# Interface substitutions in a minibinder against a thioredoxin domain-containing protein

A tryptophan in a loop marked the site studied on this thioredoxin domain-containing protein. Beside it lay a helical stretch bearing small and acidic side chains, and a loop with two consecutive glycines.

Target sequence: MGNRLIEFYGTECVHCREVDPLIEKLEKEEGVKITRLEVWHNSENAALMDKLDRDEKGQTFCGGVPFFYNEKTGKKLCGTTSYEKIKKWALGG

Starting minibinder, 65 residues: GSNLSMTPEEVIQGYKEKGFYQAIQQLRKLKTPEEKEEYKEIMVKYFREEGEEEKAKIFEKVVEQ

In silico complex, binder last:
Amino acid sequence: MGNRLIEFYGTECVHCREVDPLIEKLEKEEGVKITRLEVWHNSENAALMDKLDRDEKGQTFCGGVPFFYNEKTGKKLCGTTSYEKIKKWALGG
Amino acid sequence: GSNLSMTPEEVIQGYKEKGFYQAIQQLRKLKTPEEKEEYKEIMVKYFREEGEEEKAKIFEKVVEQ
């Protein structure tokens, strides 16, 4: 079990770029590190995302990028979202 | 007799446009084991012809799980 805060992203993903300023802000203000794993061209990262991108029934939760996974808590977020939701995902509960 | 509605060329073009994770998700959307196996065979053959052995191996594992 890891402790990483992971953003899965695609190199060509426009929506992934939209969250970049929010991630930068979070890292600076809260002193956390977000691990970014590319999944459009990196097959090992894509396989990892496939295992984690699951709902309670074992079916795909998000199906795309950006996808956020907290290894410590198991919490997930799908797509672009607000700074406050990203912060809660990263720090809380 | 193909079980898959897409041609091999359409399958490969979809991968080129959308990337590896989306190819995995396309496979999971197919309804029958026969469609999934045909899709897998097209993608694995493509990866091996391109010299992308690691991608081929990973894609095979995803289907088997």

All structures and effects on binding described here came from computation, not from experiment.

In the starting model, binder helix 2 supplied most of the interface. Its Phe20 and Tyr21 formed main-chain hydrogen bonds with target Trp40 and Val39, respectively, while its Ile24, Gln25 and Arg28 converged on target Asp50. Binder helix 4 lay beside target Ser43 and Glu44. Each mutant of the binder was made from, and compared with, the best design at that point, termed the reference.

## 1. Gly19Tyr and Phe20Arg

Together, Gly19Tyr and Phe20Arg had a strongly negative predicted effect. Gly19, in the loop before helix 2, had only grazed target Trp40, whereas Phe20 had rested against target Ser43 and Ala46. The mutant could not be placed reliably on the target. Loss of either glycine's backbone freedom or the aromatic packing could have been responsible.

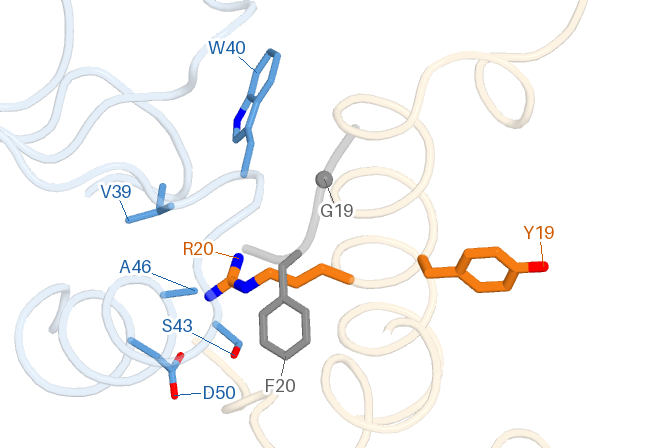
Gly19Tyr and Phe20Arg, overlaid on the earlier design's pose near target Val39, Trp40, Ser43, Ala46 and Asp50, with old side chains gray, new ones orange and target residues blue. Only one of the repeated predictions is pictured each time, with dashes for its possible hydrogen bonds; some don't hold up in repeat predictions, and the text doesn't count them.

## 2. Tyr21Val

The predicted effect of Tyr21Val was strongly negative. The tyrosine had nestled among target Val39, Ala46, Met49, Asp50 and Gly63 and hydrogen-bonded to Asp53. With valine, no dependable binding mode emerged. A short, nonpolar side chain probably could neither fill this space nor reach the aspartate.

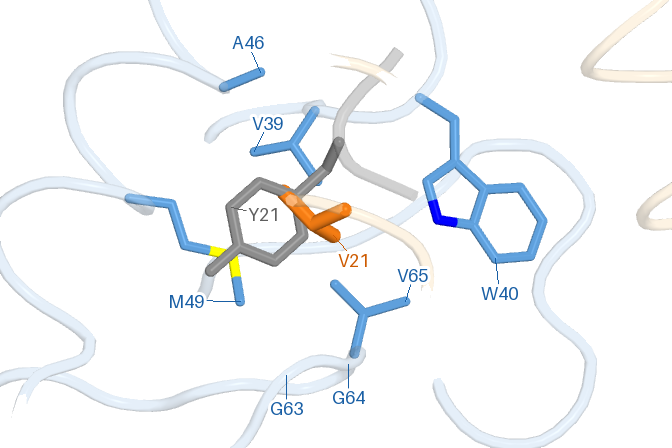
Tyr21Val among target Val39, Trp40, Ala46, Met49 and Gly63.

## 3. Arg28Trp

Arg28Trp, in helix 2, produced a negative predicted effect. Arginine had formed a salt bridge with target Asp50 while lying against the like-charged target Arg54. Tryptophan hydrogen-bonded to Asp50 and packed against it, but carried no charge. The ion pair appeared to be worth more than relief from the neighbouring repulsion.

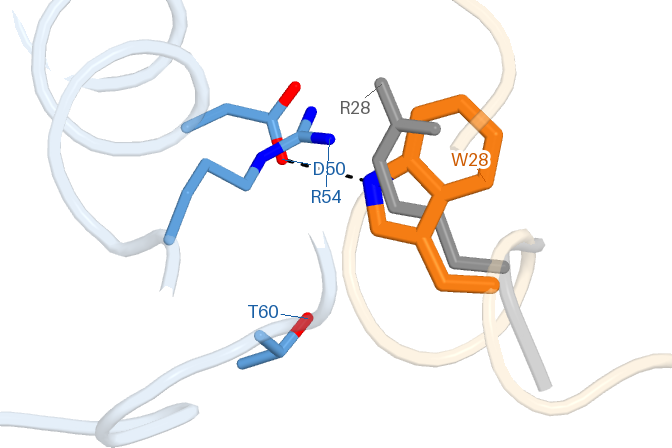
Arg28Trp beside target Asp50, Arg54 and Thr60.

## 4. Glu17Lys

For Glu17Lys the predicted effect was positive, and this mutant became the reference. Neither residue at this helix 1 position touched the target consistently, so contacts did not explain the gain. The charge reversal might have improved longer-range electrostatics or interactions within the binder.

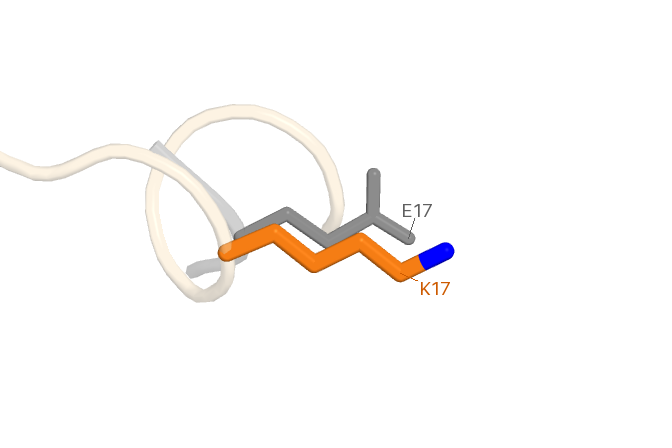
Glu17Lys, with no target residue near enough to be shown.

## 5. Phe20Tyr and Ile58Val

Combining Phe20Tyr with Ile58Val gave a positive predicted effect, and both joined Lys17 in the reference. Tyr20 preserved the main-chain bond to target Trp40 and the packing against Ser43 and Ala46, with no new hydrogen bond to the target from its hydroxyl. In helix 4, Ile58 had touched target Ser43 and Glu44, whereas the smaller valine touched only Ser43. These contacts offered no clear cause, and neither substitution could be credited alone.

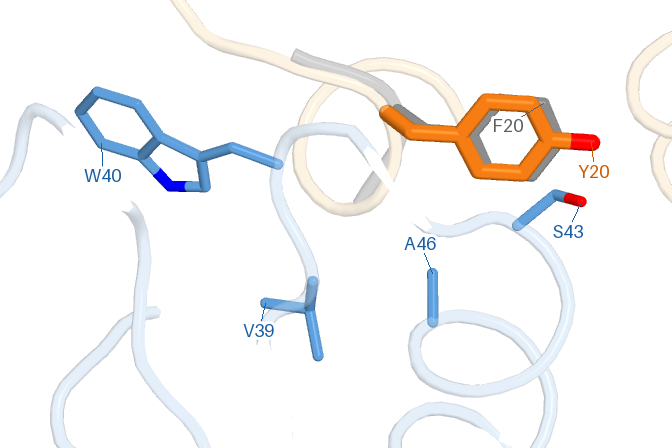
Phe20Tyr with target Val39, Trp40, Ser43 and Ala46.

## 6. Lys55Asn

Lys55Asn had a negative predicted effect and was not retained. In the reference, this helix 4 lysine leaned against target Ser43. Asparagine hydrogen-bonded to the serine instead, and binder Arg28 regained packing against target Arg54 that the reference lacked. An exposed hydrogen bond competes with water, so the new one may not have repaid the loss of lysine's packing, charge or helix preference.

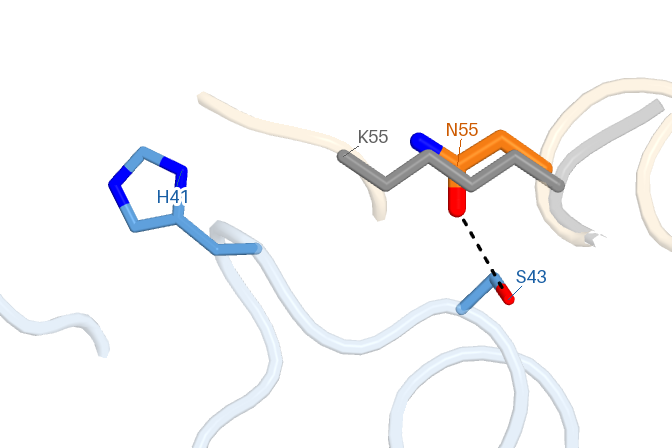
Lys55Asn near target His41 and Ser43.

## 7. Lys18Asn

Lys18Asn was essentially neutral in its predicted effect, leaving the reference unchanged. Both lysine and asparagine at this helix 1 position made only glancing contact with target Trp40, consistent with a peripheral side chain that contributed little.

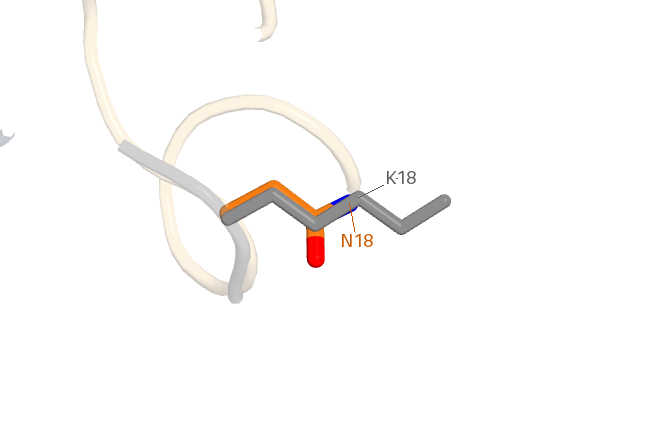
Lys18Asn, with no target residue within drawing distance.

## 8. Tyr20Phe and Gln26Met

A strongly negative predicted effect followed from Tyr20Phe with Gln26Met. Phenylalanine made the same contacts as tyrosine with target Trp40, Ser43 and Ala46, and position 26 in helix 2 had no persistent target contact before or after. The contacts therefore left the loss unexplained, and it could not be apportioned between the substitutions.

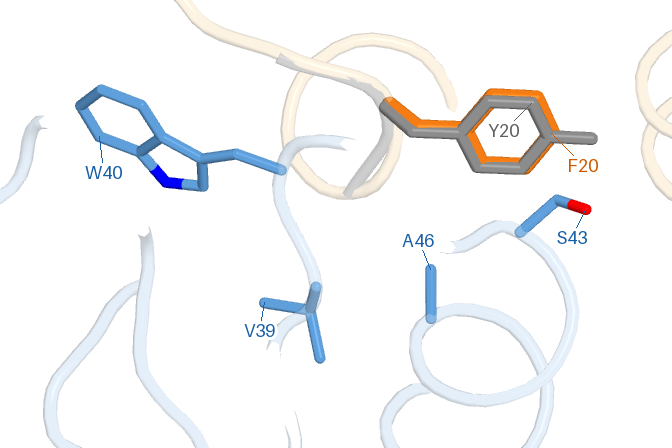
Tyr20Phe beside target Val39, Trp40, Ser43 and Ala46.

## 9. Tyr20Phe and Val58Thr

When Tyr20Phe was paired with Val58Thr, the predicted effect was negative. Position 20 kept its contacts, and threonine lay against target Ser43 as valine had. Threonine resembles valine in shape but replaces a methyl with a hydroxyl, which gained no hydrogen bond to the target here. That added polarity, the loss of the tyrosine hydroxyl, or both may have been costly.

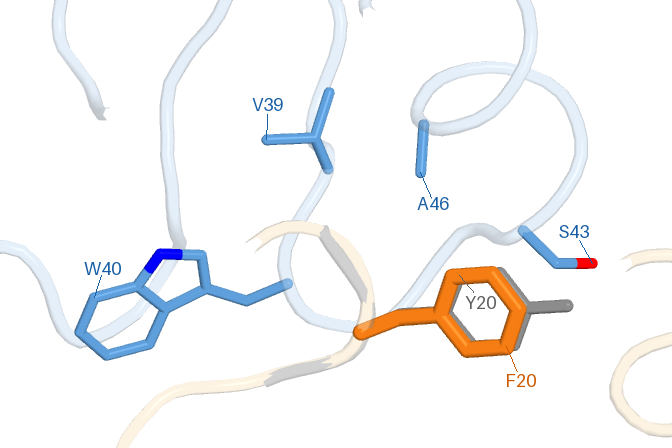
Tyr20Phe and the surrounding target Val39, Trp40, Ser43 and Ala46.

## 10. Glu54Phe

The predicted effect of Glu54Phe was negative. This helix 4 glutamate had sat close to target Glu44, an apparently unfavourable pairing of like charges. Phenylalanine removed that pairing and rested on Glu44, but binder Gln25 lost its packing against target Gly63. The bulky ring may have shifted the binder, and it was probably a poor partner for a charged residue.

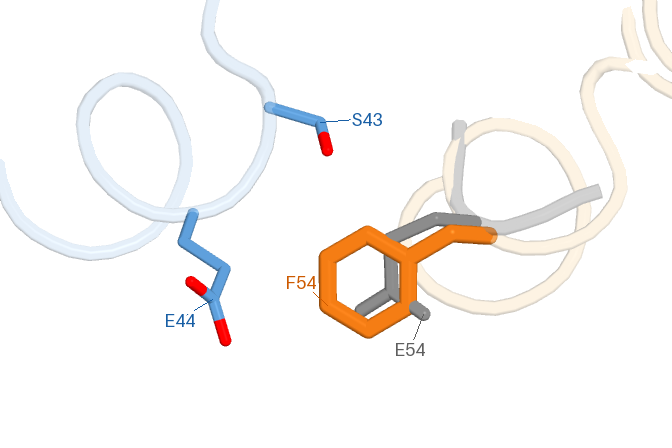
Glu54Phe next to target Ser43 and Glu44.

## 11. Tyr20Phe and Lys57Glu

The mutant carrying Tyr20Phe and Lys57Glu showed a negative predicted effect. Contacts at position 20 were unchanged, and position 57 in helix 4 had no lasting target contact in either form. Additional packing of binder Arg28 against target Arg54, and binder Glu54 against target Glu44, involved like charges and may have been unhelpful. The three mutants that restored Phe20 had each fallen below the reference, suggesting a preference for tyrosine, although each carried a second substitution.

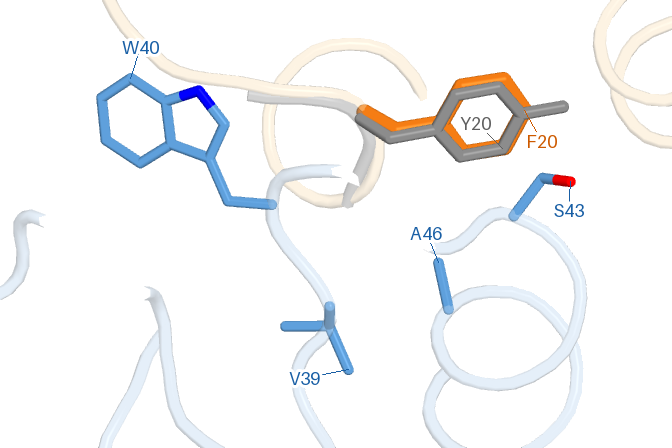
Tyr20Phe shown with target Val39, Trp40, Ser43 and Ala46.

## 12. Lys18Glu and Gln25Met

Lys18Glu with Gln25Met had a roughly neutral predicted effect, and neither was carried forward. Position 18 still only brushed target Trp40. Gln25 had hydrogen-bonded to target Asp50 and Thr60 and touched Gly63; methionine gave up both bonds but packed against Thr60 and Gly63. Nonpolar contact from a similarly sized side chain may have replaced the polar interactions, although opposing effects of the two substitutions could not be excluded.

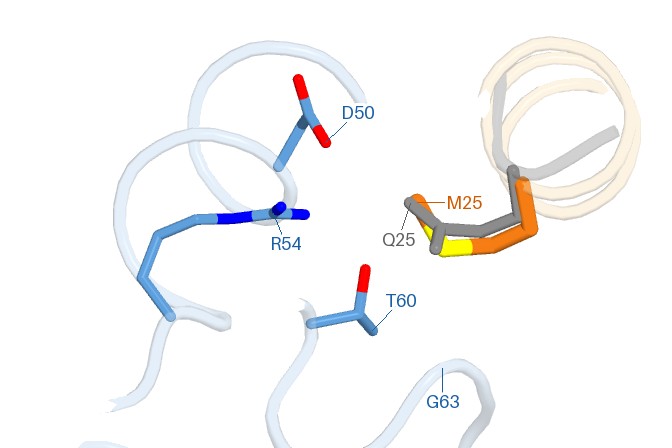
Gln25Met among target Asp50, Arg54, Thr60 and Gly63.

## 13. Tyr21Trp and Gln25Lys

For Tyr21Trp combined with Gln25Lys, the predicted effect was strongly negative. The original helix 2 side chains had together hydrogen-bonded to target Asp50, Asp53 and Thr60, and the mutant yielded no trustworthy complex. Tryptophan may have been too broad for the space around Tyr21, and lysine may have been repelled by target Arg54, but their contributions were not separated.

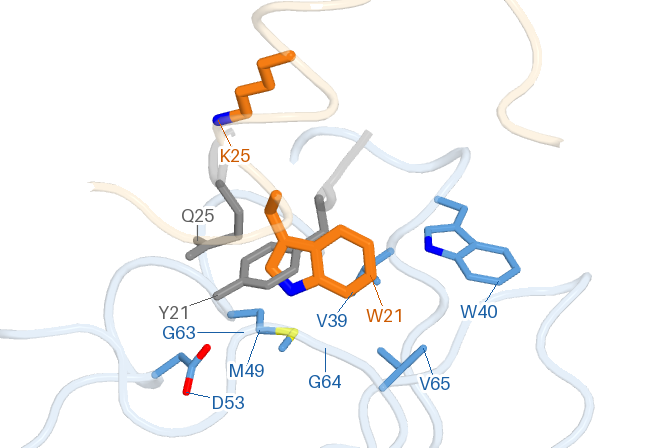
Tyr21Trp and Gln25Lys with target Val39, Trp40, Met49, Asp53 and Gly63.

## 14. Tyr20Trp

Tyr20Trp alone had a large negative predicted effect. Tyrosine had fitted against target Ser43 and Ala46 while its backbone bonded to Trp40; with tryptophan, the binder's placement became uncertain. Because both phenylalanine and tyrosine had supported these contacts, the position seemed to accommodate a single aromatic ring but not the larger indole.

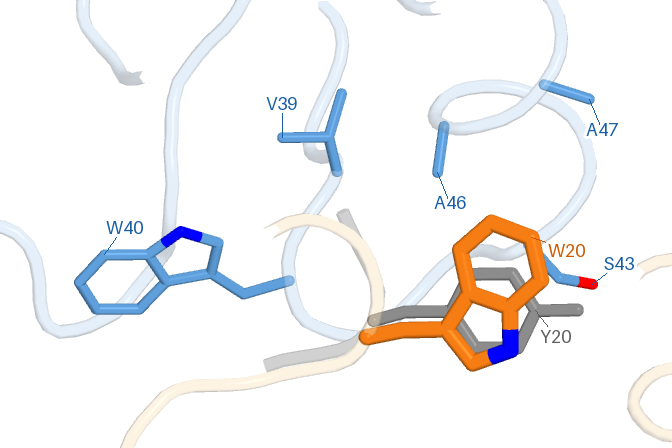
Tyr20Trp near target Val39, Trp40, Ser43, Ala46 and Ala47.

## 15. Tyr21Asn

With Tyr21Asn, the predicted effect was strongly negative, and no reliable bound arrangement was obtained. Asparagine can form hydrogen bonds, but it was probably too short to reach target Asp53 or to replace the ring's packing among target Val39, Ala46 and Met49. A small polar residue thus appeared as unsuitable here as the small nonpolar valine.

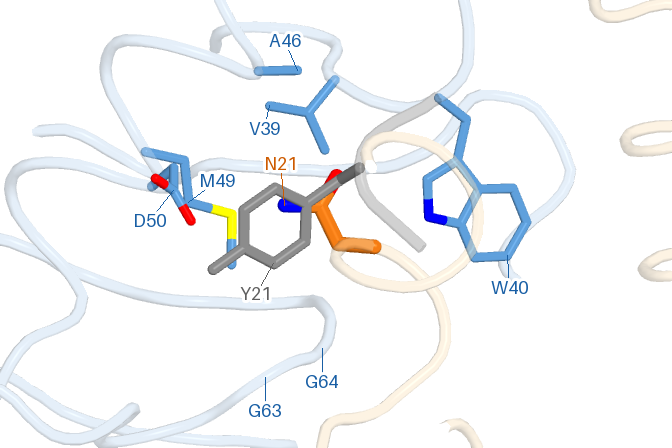
Tyr21Asn among target Val39, Ala46, Met49, Asp50 and Gly63.

## 16. Tyr21His

Tyr21His gave a strongly negative predicted effect. Although histidine offers both an aromatic ring and hydrogen-bonding groups, the mutant had no well-defined position on the target. Its shorter, more polar side chain presumably could not combine tyrosine's packing with the bond to target Asp53. Taken with the other replacements at position 21, this pointed to a need for tyrosine's particular length and shape.

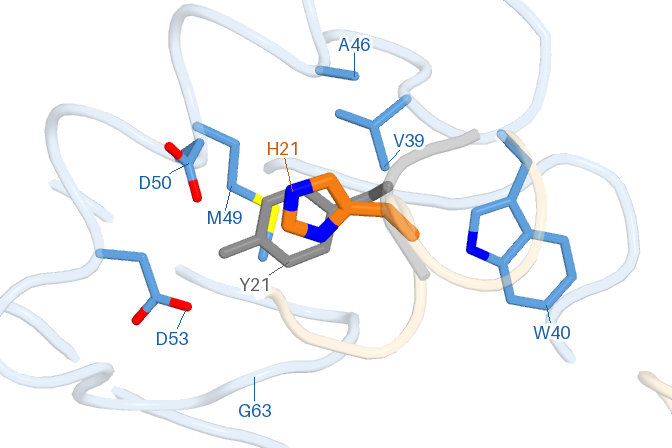
Tyr21His with target Val39, Ala46, Met49, Asp50, Asp53 and Gly63.

## 17. Arg28Lys and Glu54Tyr

The joint predicted effect of Arg28Lys and Glu54Tyr was strongly negative. Lysine kept the salt bridge to target Asp50 and remained near target Arg54. Tyr54 replaced the like-charge pairing at target Glu44 with packing and a hydrogen bond, yet binder Gln25 lost its contact with target Gly63. The same loss had accompanied Glu54Phe, suggesting that a ring at position 54 disturbed the seating of helix 2. Lysine may have added a cost of its own.

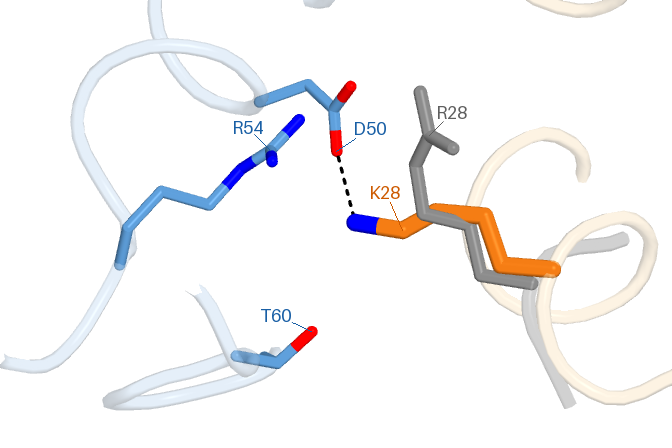
Arg28Lys beside target Asp50, Arg54 and Thr60.

## Final design and preferences of the site

The best design was mutant 5, which carried Glu17Lys, Phe20Tyr and Ile58Val. Its predicted binding was far better than that of the starting design, and its interface was modelled with confidence.

Final sequence: GSNLSMTPEEVIQGYKKKGYYQAIQQLRKLKTPEEKEEYKEIMVKYFREEGEEEKAKVFEKVVEQ

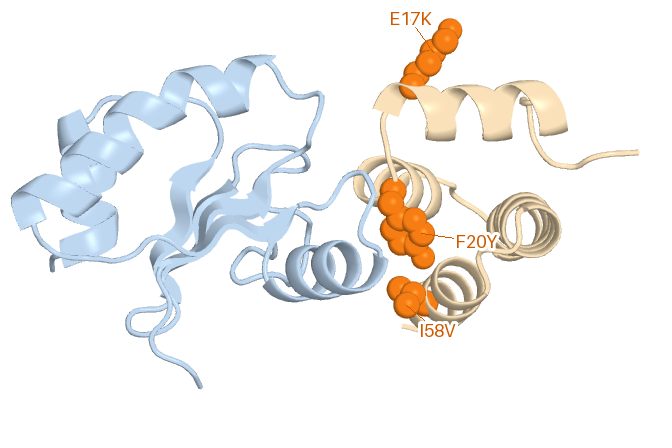
The final complex, with the target pale blue, the binder pale orange and side chains that differ from the start as orange spheres.

The predictions favored an interface carried by binder helix 2, with positions 20 and 21 bonded through their backbones to target Trp40 and Val39. Position 21 called for tyrosine, which packed among target Val39, Ala46, Met49, Asp50 and Gly63 and reached Asp53. Position 20 suited a single aromatic ring against target Ser43 and Ala46, probably tyrosine by preference. Arginine was favored at position 28, opposite target Asp50, and position 25 accepted glutamine or, apparently, methionine. Binder Gln22, bonded to the backbone of target Gly63, and binder Ile24, against target Ala46 and Asp50, also contributed contacts but were never varied.

Around this core, the predictions favored binder Lys55 and Val58 against target Ser43, the latter introduced only alongside Tyr20, and lysine at position 17 despite its lack of steady contact. They argued against smaller residues at position 21, tryptophan at 20 or 28 and probably at 21, and aromatic rings at 54. Removing a like-charge pairing or adding a hydrogen bond did not improve predicted binding where an existing salt bridge or packing contact was given up in exchange.